# Side-chain edits in a minibinder against a Finegoldia acetyltransferase

The target was a GNAT-family acetyltransferase from Finegoldia.

Target sequence: MRYRLYNADDYDSCCDLLRDSNMKYSFSEKSDAKLFEDIVKSESFCEDCTFVLEDGDAICGLVMFTRGRVRKFEGLLLSIFYIDDEHLSDDNVDLLVGSAVDDVMSRGVKFICVMGEPDVFTRFGFTRARDYGILCPFYVEDDYFMARCEDGFKTRGELSYAREFFE

Starting binder sequence: GEEAIERLAKELRAFMHELVRLHYSPYGGVPKEVTVRFLEHAAEELKELARRARDPELIREIEEIVEEVEESIEEVRAA

This is the structural model for those sequences.
Amino acid sequence: MRYRLYNADDYDSCCDLLRDSNMKYSFSEKSDAKLFEDIVKSESFCEDCTFVLEDGDAICGLVMFTRGRVRKFEGLLLSIFYIDDEHLSDDNVDLLVGSAVDDVMSRGVKFICVMGEPDVFTRFGFTRARDYGILCPFYVEDDYFMARCEDGFKTRGELSYAREFFE
Amino acid sequence: GEEAIERLAKELRAFMHELVRLHYSPYGGVPKEVTVRFLEHAAEELKELARRARDPELIREIEEIVEEVEESIEEVRAA
Repeated sequence: MRYRLYNADDYDSCCDLLRDSNMKYSFSEKSDAKLFEDIVKSESFCEDCTFVLEDGDAICGLVMFTRGRVRKFEGLLLSIFYIDDEHLSDDNVDLLVGSAVDDVMSRGVKFICVMGEPDVFTRFGFTRARDYGILCPFYVEDDYFMARCEDGFKTRGELSYAREFFE
Repeated sequence: GEEAIERLAKELRAFMHELVRLHYSPYGGVPKEVTVRFLEHAAEELKELARRARDPELIREIEEIVEEVEESIEEVRAA
């Protein structure tokens, strides 16, 4: 298993990977693959903040961060995280997500936000976003909207999502 | 204004898709009952936007989104 930065040659493989995730629900017009495609073409795309997991020559996992803002501060949203069923394990999640979060934070990013099950993300240093003054613009219960922030960072405001989430 | 209502309705539709994605995530997915609560709140916000809108075509668009959200709630409950 290898963890590395995404590059443009990975585009088709990542779309194929994410299309497999969409086979779990058939009613949604918006898919992980469609979201990925829209973001990659957008100003919200952070080329240096997209990472893949490889098994030999095959891409089996993807984590994508997108630009977001709270007040004047720019940070990131963990927008897409997927590992295919065959490779899903705690070790592979740690390798992909743990490495990506540490890598991004090492570059001086103020905050990363994520929405999801708290048990998964707390081991990567995520806690309730509200404790840093970061608010979700939509109704969510506090435990399910989380952030990891640089030491001493605090603010008060709503996260502005990338426009591509709304198109 | 009508433009703001349309923007908010599109944002709520996108948020509904995100909630459904997160529920079906094989790792770290949001639990069924929690997802349903979030979707129900989104549906109520959309219904309020439809009541405020004046353009019949915009009202119809928002009502279609409400139907989509309500179908998503039923699918999540059935899963």

All structures and effects on binding described here were computed, not measured.

## Candidate 1: E11M

Given E11M, the binder was predicted to bind about as well as the starting design, which served as the reference. On the binder's first helix, E11 lay against target F138 and F166, and methionine kept both contacts. Those rings probably used the hydrocarbon stretch that the two side chains share. The edit was not carried forward.

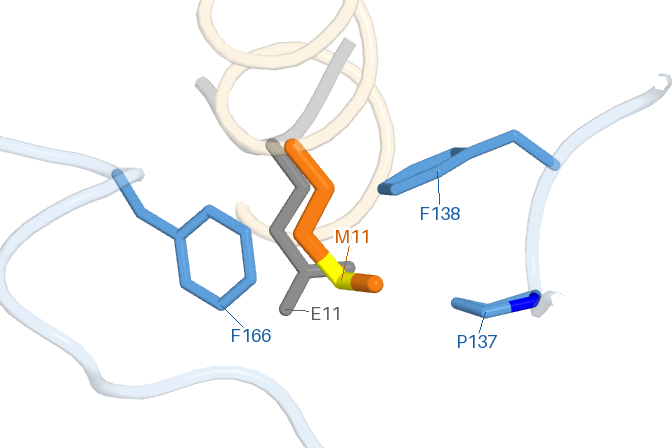
E11M beside target P137, F138 and F166, with the old side chain in gray, the new one in orange and target residues in blue. The close-ups each come from a single predicted structure, whose polar contacts are dashed; the text follows the consensus of the predictions, so the two can differ.

## Candidate 2: V20I

The V20I variant was expected to bind about as tightly as the reference. Binder V20, also on the first helix, touched target Y25 and F27, whereas isoleucine touched only Y25. The extra carbon brought no evident benefit, and valine stayed.

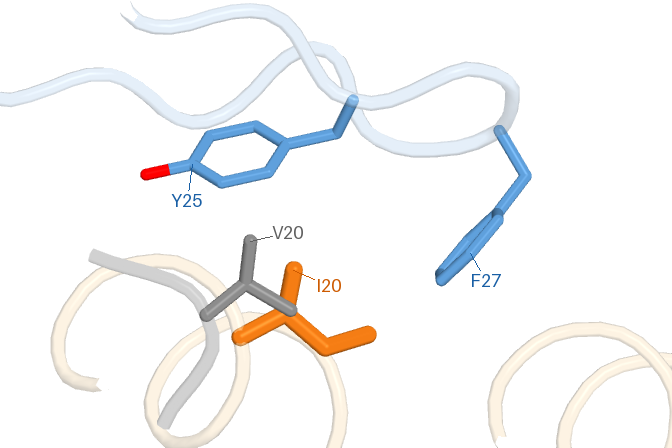
V20I with target Y25 and F27.

## Candidate 3: H41V

For H41V, predicted affinity went down. On the binder's second helix, H41 rested against target Y139, and so did valine. Since the partner was unchanged, the contacts alone did not explain the loss, though a flat histidine ring may fit against tyrosine better than a short, branched side chain. Histidine was retained.

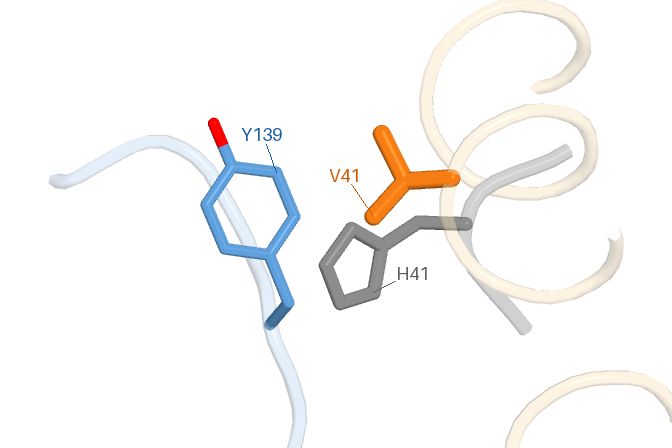
H41V with target Y139.

## Candidate 4: R37Y/S72T

The calculations indicated that R37Y/S72T disfavored complex formation. Binder R37, on the second helix, had formed a salt bridge with target E141, while the uncharged tyrosine only grazed target Y139. On the third helix, T72 made fuller contact with target F27 than serine had, but elsewhere binder E11 and L12 lost touch with target F138.

The missing charge pair was a plausible cause, although neither edit was tried alone. Both were set aside.

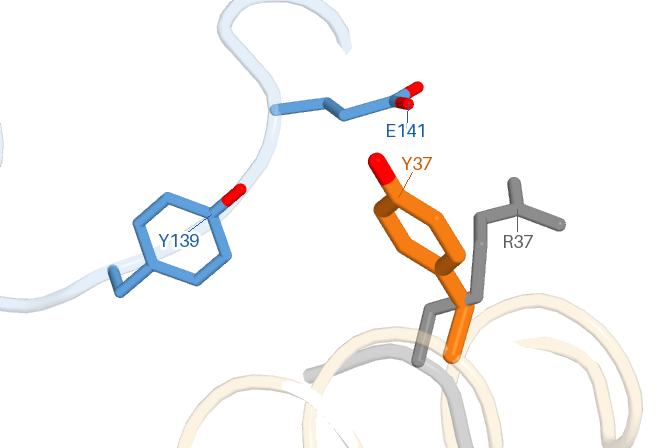
R37Y with target Y139 and E141.

## Candidate 5: R21T/G29R

With R21T/G29R, the modelled binder held the target less avidly. From the first helix, binder R21 had lain against target D32 and L35, formed a salt bridge with D32 and hydrogen-bonded to the backbone of target S79. Threonine, short and neutral, scarcely reached D32.

The new arginine in the binder's loop only brushed target E117, as glycine had, so it supplied no replacement salt bridge. Losing R21 probably mattered, but the pair could not separate the two effects. Neither edit was kept.

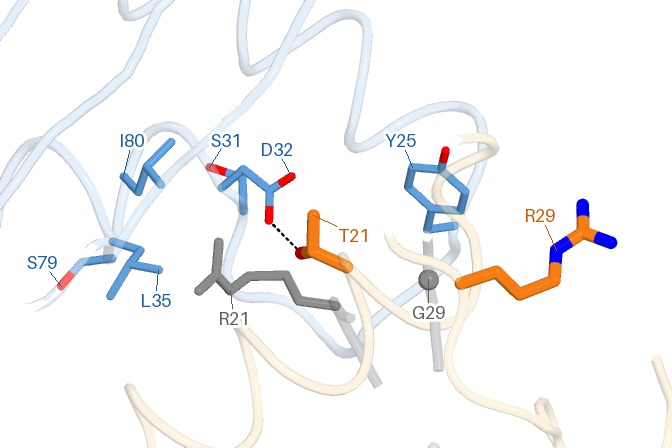
R21T/G29R with target Y25, S31, D32, L35, S79 and I80.

## Candidate 6: R77K

The computed outcome of R77K was no real change in binding. Neither arginine nor lysine made a lasting target contact from this spot on the binder's third helix, and the swap preserved the charge. Binder E18 picked up a contact with target F165 to no apparent advantage. The reference stood.

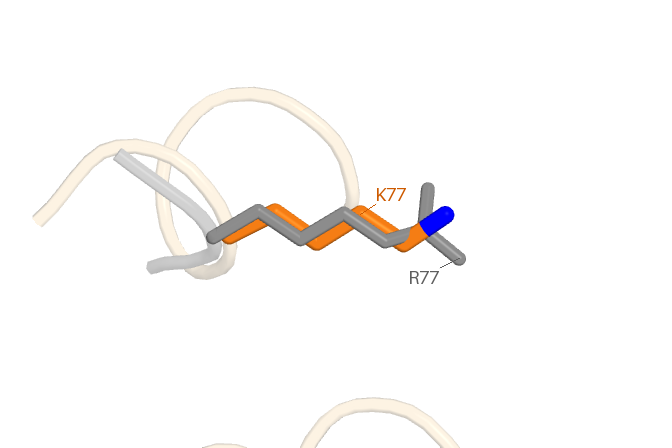
R77K, with no target residue near enough to be drawn.

## Candidate 7: F15M

Given F15M, the binder was predicted to bind worse. On the first helix, binder F15 had fitted against a hydrophobic patch formed by target M115, F138 and V140. Methionine reached only F138, and binder E11 and L12 lost their own contacts with that ring. A broad, rigid aromatic group seemed to fill this space better than a flexible chain, so phenylalanine stayed.

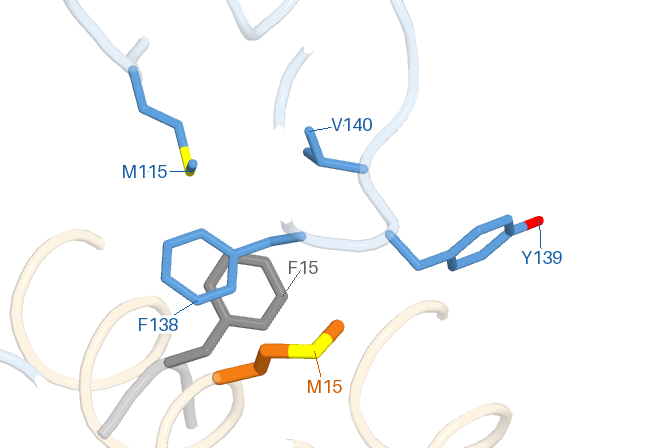
F15M with target M115, F138, Y139 and V140.

## Candidate 8: R21Q

The R21Q variant was expected to bind far less tightly than the reference. It could not be placed reliably on the target, so its contacts were unknown. Glutamine can donate hydrogen bonds, but it is shorter than arginine and has no charge to pair with target D32. Together with R21T/G29R, this suggested that the site needed both reach and positive charge, though it left unexplained why the double edit cost less. Binder R21 was retained.

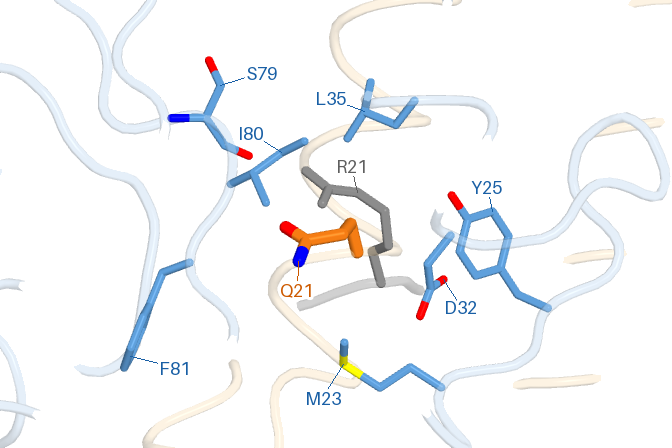
R21Q with nearby target residues, including D32, L35 and S79.

## Candidate 9: L22F

Predicted affinity fell with L22F. Binder L22, on the first helix, touched target M115, and phenylalanine reached both M115 and V114. Contacts shifted elsewhere too: binder L19 met target M115, while binder H17 left target K30. The larger ring may have disturbed the seating of the helix, outweighing what it added locally. The edit was dropped.

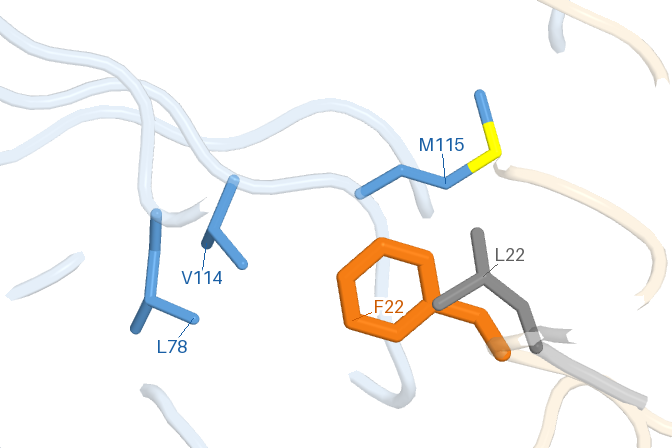
L22F with target L78, V114 and M115.

## Candidate 10: A14Y/H17Y

The calculations indicated that A14Y/H17Y was roughly neutral toward complex formation. Both positions lay on the binder's first helix. Y14 extended alanine's contact with target F166 to include F165, and Y17 leaned on target K30 as histidine had. Meanwhile, binder L12 lost target F138. Gains and losses may have cancelled, and the starting design remained the reference.

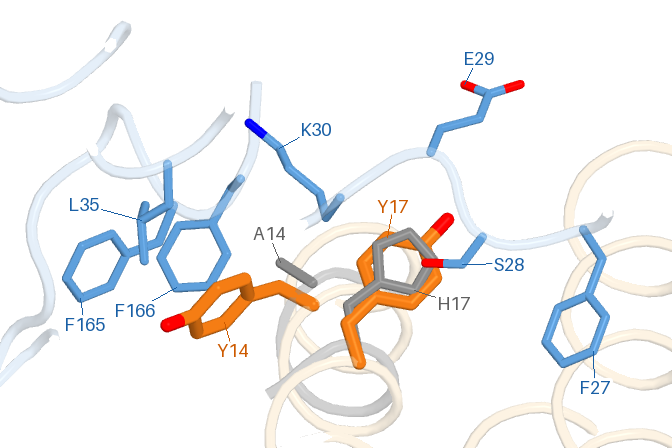
A14Y/H17Y with nearby target residues, including K30, F165 and F166.

## Candidate 11: A14G

With A14G, the modelled binder held the target far more avidly. Alanine had rested on target F166, whereas glycine only skimmed F165 and F166. One helical turn away, binder E18 gained a contact with target F165.

These contacts did not explain so large a gain, since the E18 contact had also appeared with R77K and F15M. Glycine usually destabilizes a helix, and simple relief of crowding was doubtful because the variant carrying tyrosine here had been tolerated. The A14G variant became the reference.

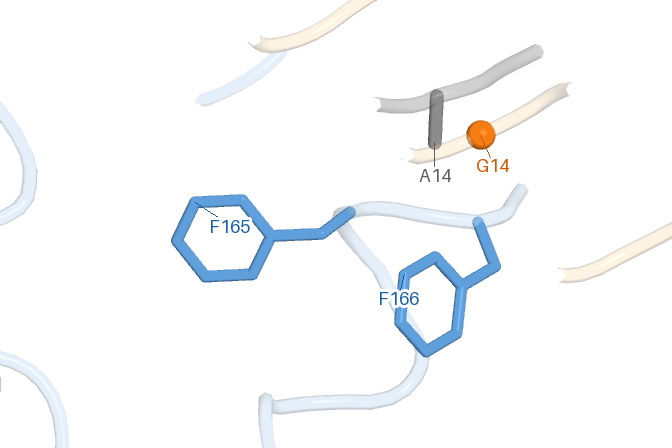
A14G with target F165 and F166.

## Candidate 12: L22F/V30A

The computed outcome of L22F/V30A was a loss of binding relative to the new reference. Binder F22 reached target G116 and Y144 as well as M115, while in the binder's loop, alanine traded valine's contact with G116 for one with Y144. Binder F15 left target M115 for other partners, and binder E11 and L12 came away from target F138.

Both candidates containing F22 had now fared worse, consistent with a ring too bulky for the site, though V30A may have contributed. Neither edit was kept.

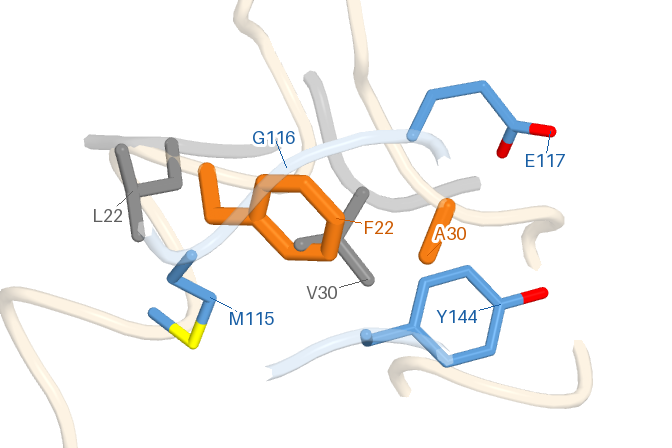
L22F/V30A with target M115, G116, E117 and Y144.

## Candidate 13: L8R/V30L

Given L8R/V30L, the binder was predicted to bind better. Early in the first helix, binder L8 had made no stable contact with the target. Arginine hydrogen-bonded to the backbone of target P137 and lay along F138, a role suited to its polar tip and long stem. In the loop, binder V30 had touched only target G116, while the longer leucine also reached M115 and Y144. Binder H17 gained a hydrogen bond to target S28 as well.

Either edit, or both, could have produced the gain. They joined A14G in the new reference.

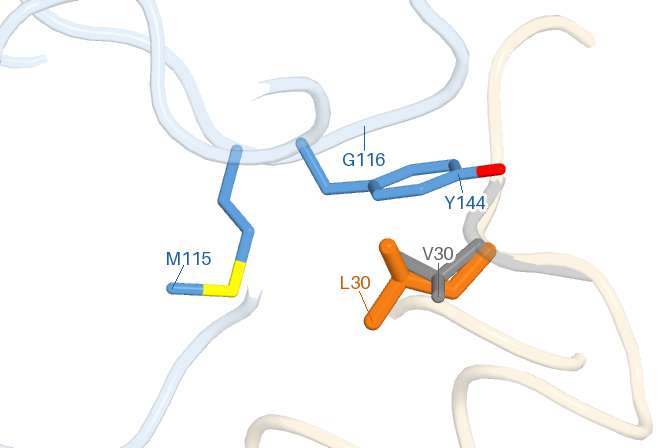
V30L with target M115, G116 and Y144.

## Candidate 14: F38R

The F38R variant was expected to bind far less tightly than the reference. From the second helix, binder F38 had nestled among target Y139, V140, E141 and Y144. Arginine kept only V140 and formed no salt bridge with E141. This largely nonpolar surface probably needed the ring and offered little compensation for stripping water from a charged group. Phenylalanine stayed.

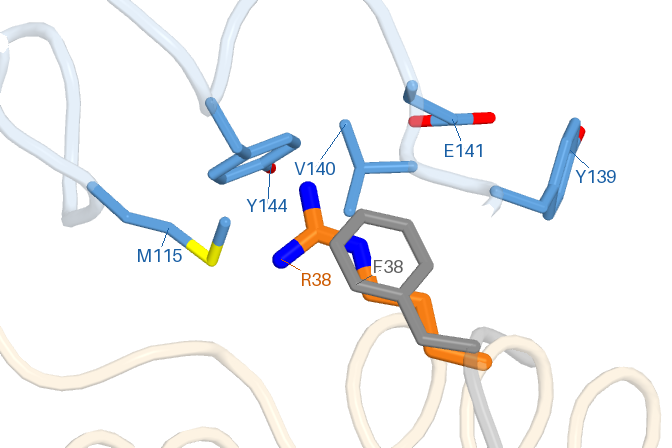
F38R with target M115, Y139, V140, E141 and Y144.

## Candidate 15: H17Y

For H17Y alone, predicted affinity was essentially flat. Tyrosine preserved binder H17's contacts with target S28 and K30 but lost the hydrogen bond to S28. That bond apparently contributed little, or the larger ring made up for it. The reference was unchanged.

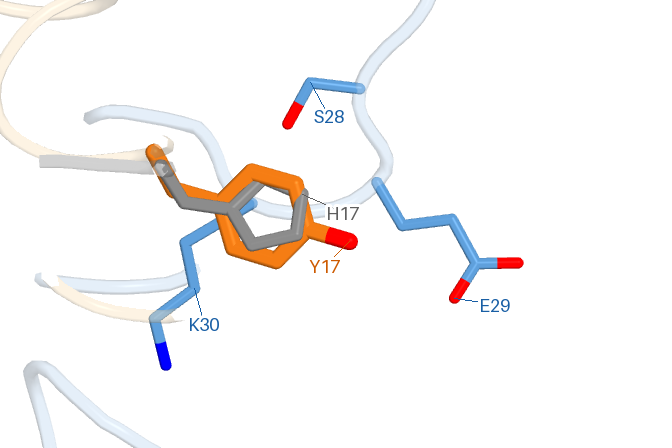
H17Y with target S28, E29 and K30.

## Candidate 16: V20I/E75L

The calculations indicated that V20I/E75L made little difference to complex formation. Binder V20 had touched target F27 in this reference, and isoleucine added Y25 and S28. On the binder's third helix, L75 met target F27 just as glutamate had. As with V20I alone, extra hydrocarbon near this target loop seemed to offer little, and neither edit was kept.

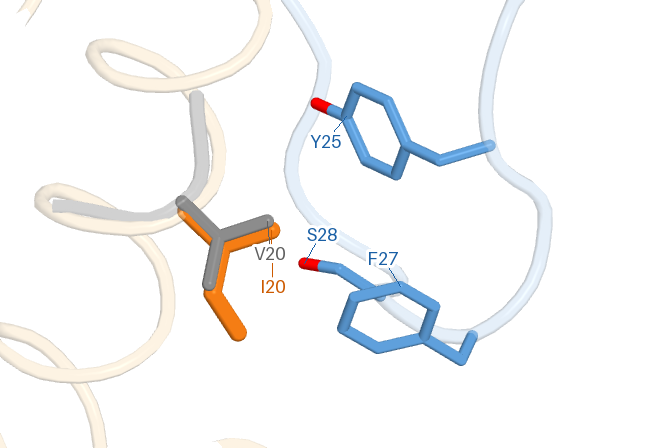
V20I with target Y25, F27 and S28.

## The final design: L8R/A14G/V30L

Candidate 13 was the best design overall. It had a confidently modelled interface and was predicted to bind far better than the start.

Final binder sequence: GEEAIERRAKELRGFMHELVRLHYSPYGGLPKEVTVRFLEHAAEELKELARRARDPELIREIEEIVEEVEESIEEVRAA

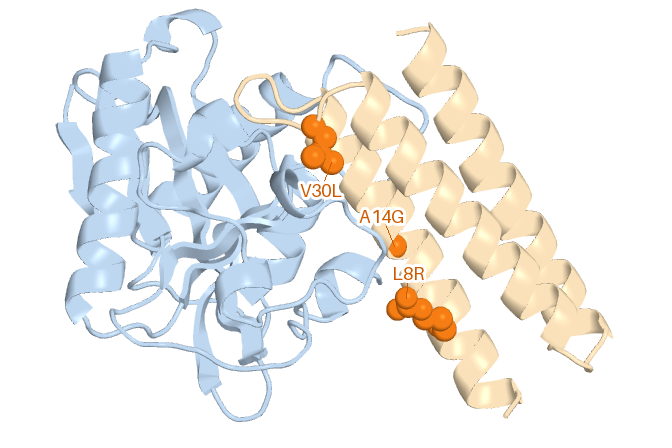
The whole final complex, with the target in pale blue, the binder in pale orange and the side chains that differ from the start as orange spheres.

## What this target wants from a binder

The predictions most strongly favored keeping arginine at binder position 21, facing target D32 and the S79 backbone, and phenylalanine at 38, against target Y139, V140, E141 and Y144. They also preferred binder F15 against target M115 and F138, binder L22 against target M115, and binder H41 against target Y139. Support for binder R37 pairing with target E141 came only from a double edit.

Glycine at binder position 14 gave a large predicted gain for unclear reasons, and arginine at 8 with leucine at 30 was favored as a pair. Binder Y27 and G28 made hydrogen bonds to target D90 and the E117 backbone, respectively, but their importance was untested.

The edits tried at binder positions 11, 17, 20, 75 and 77 changed little. The predictions argued against shorter, neutral side chains at 21, arginine at 38, a bulky ring at 22, and giving up the rings at 15 and 41.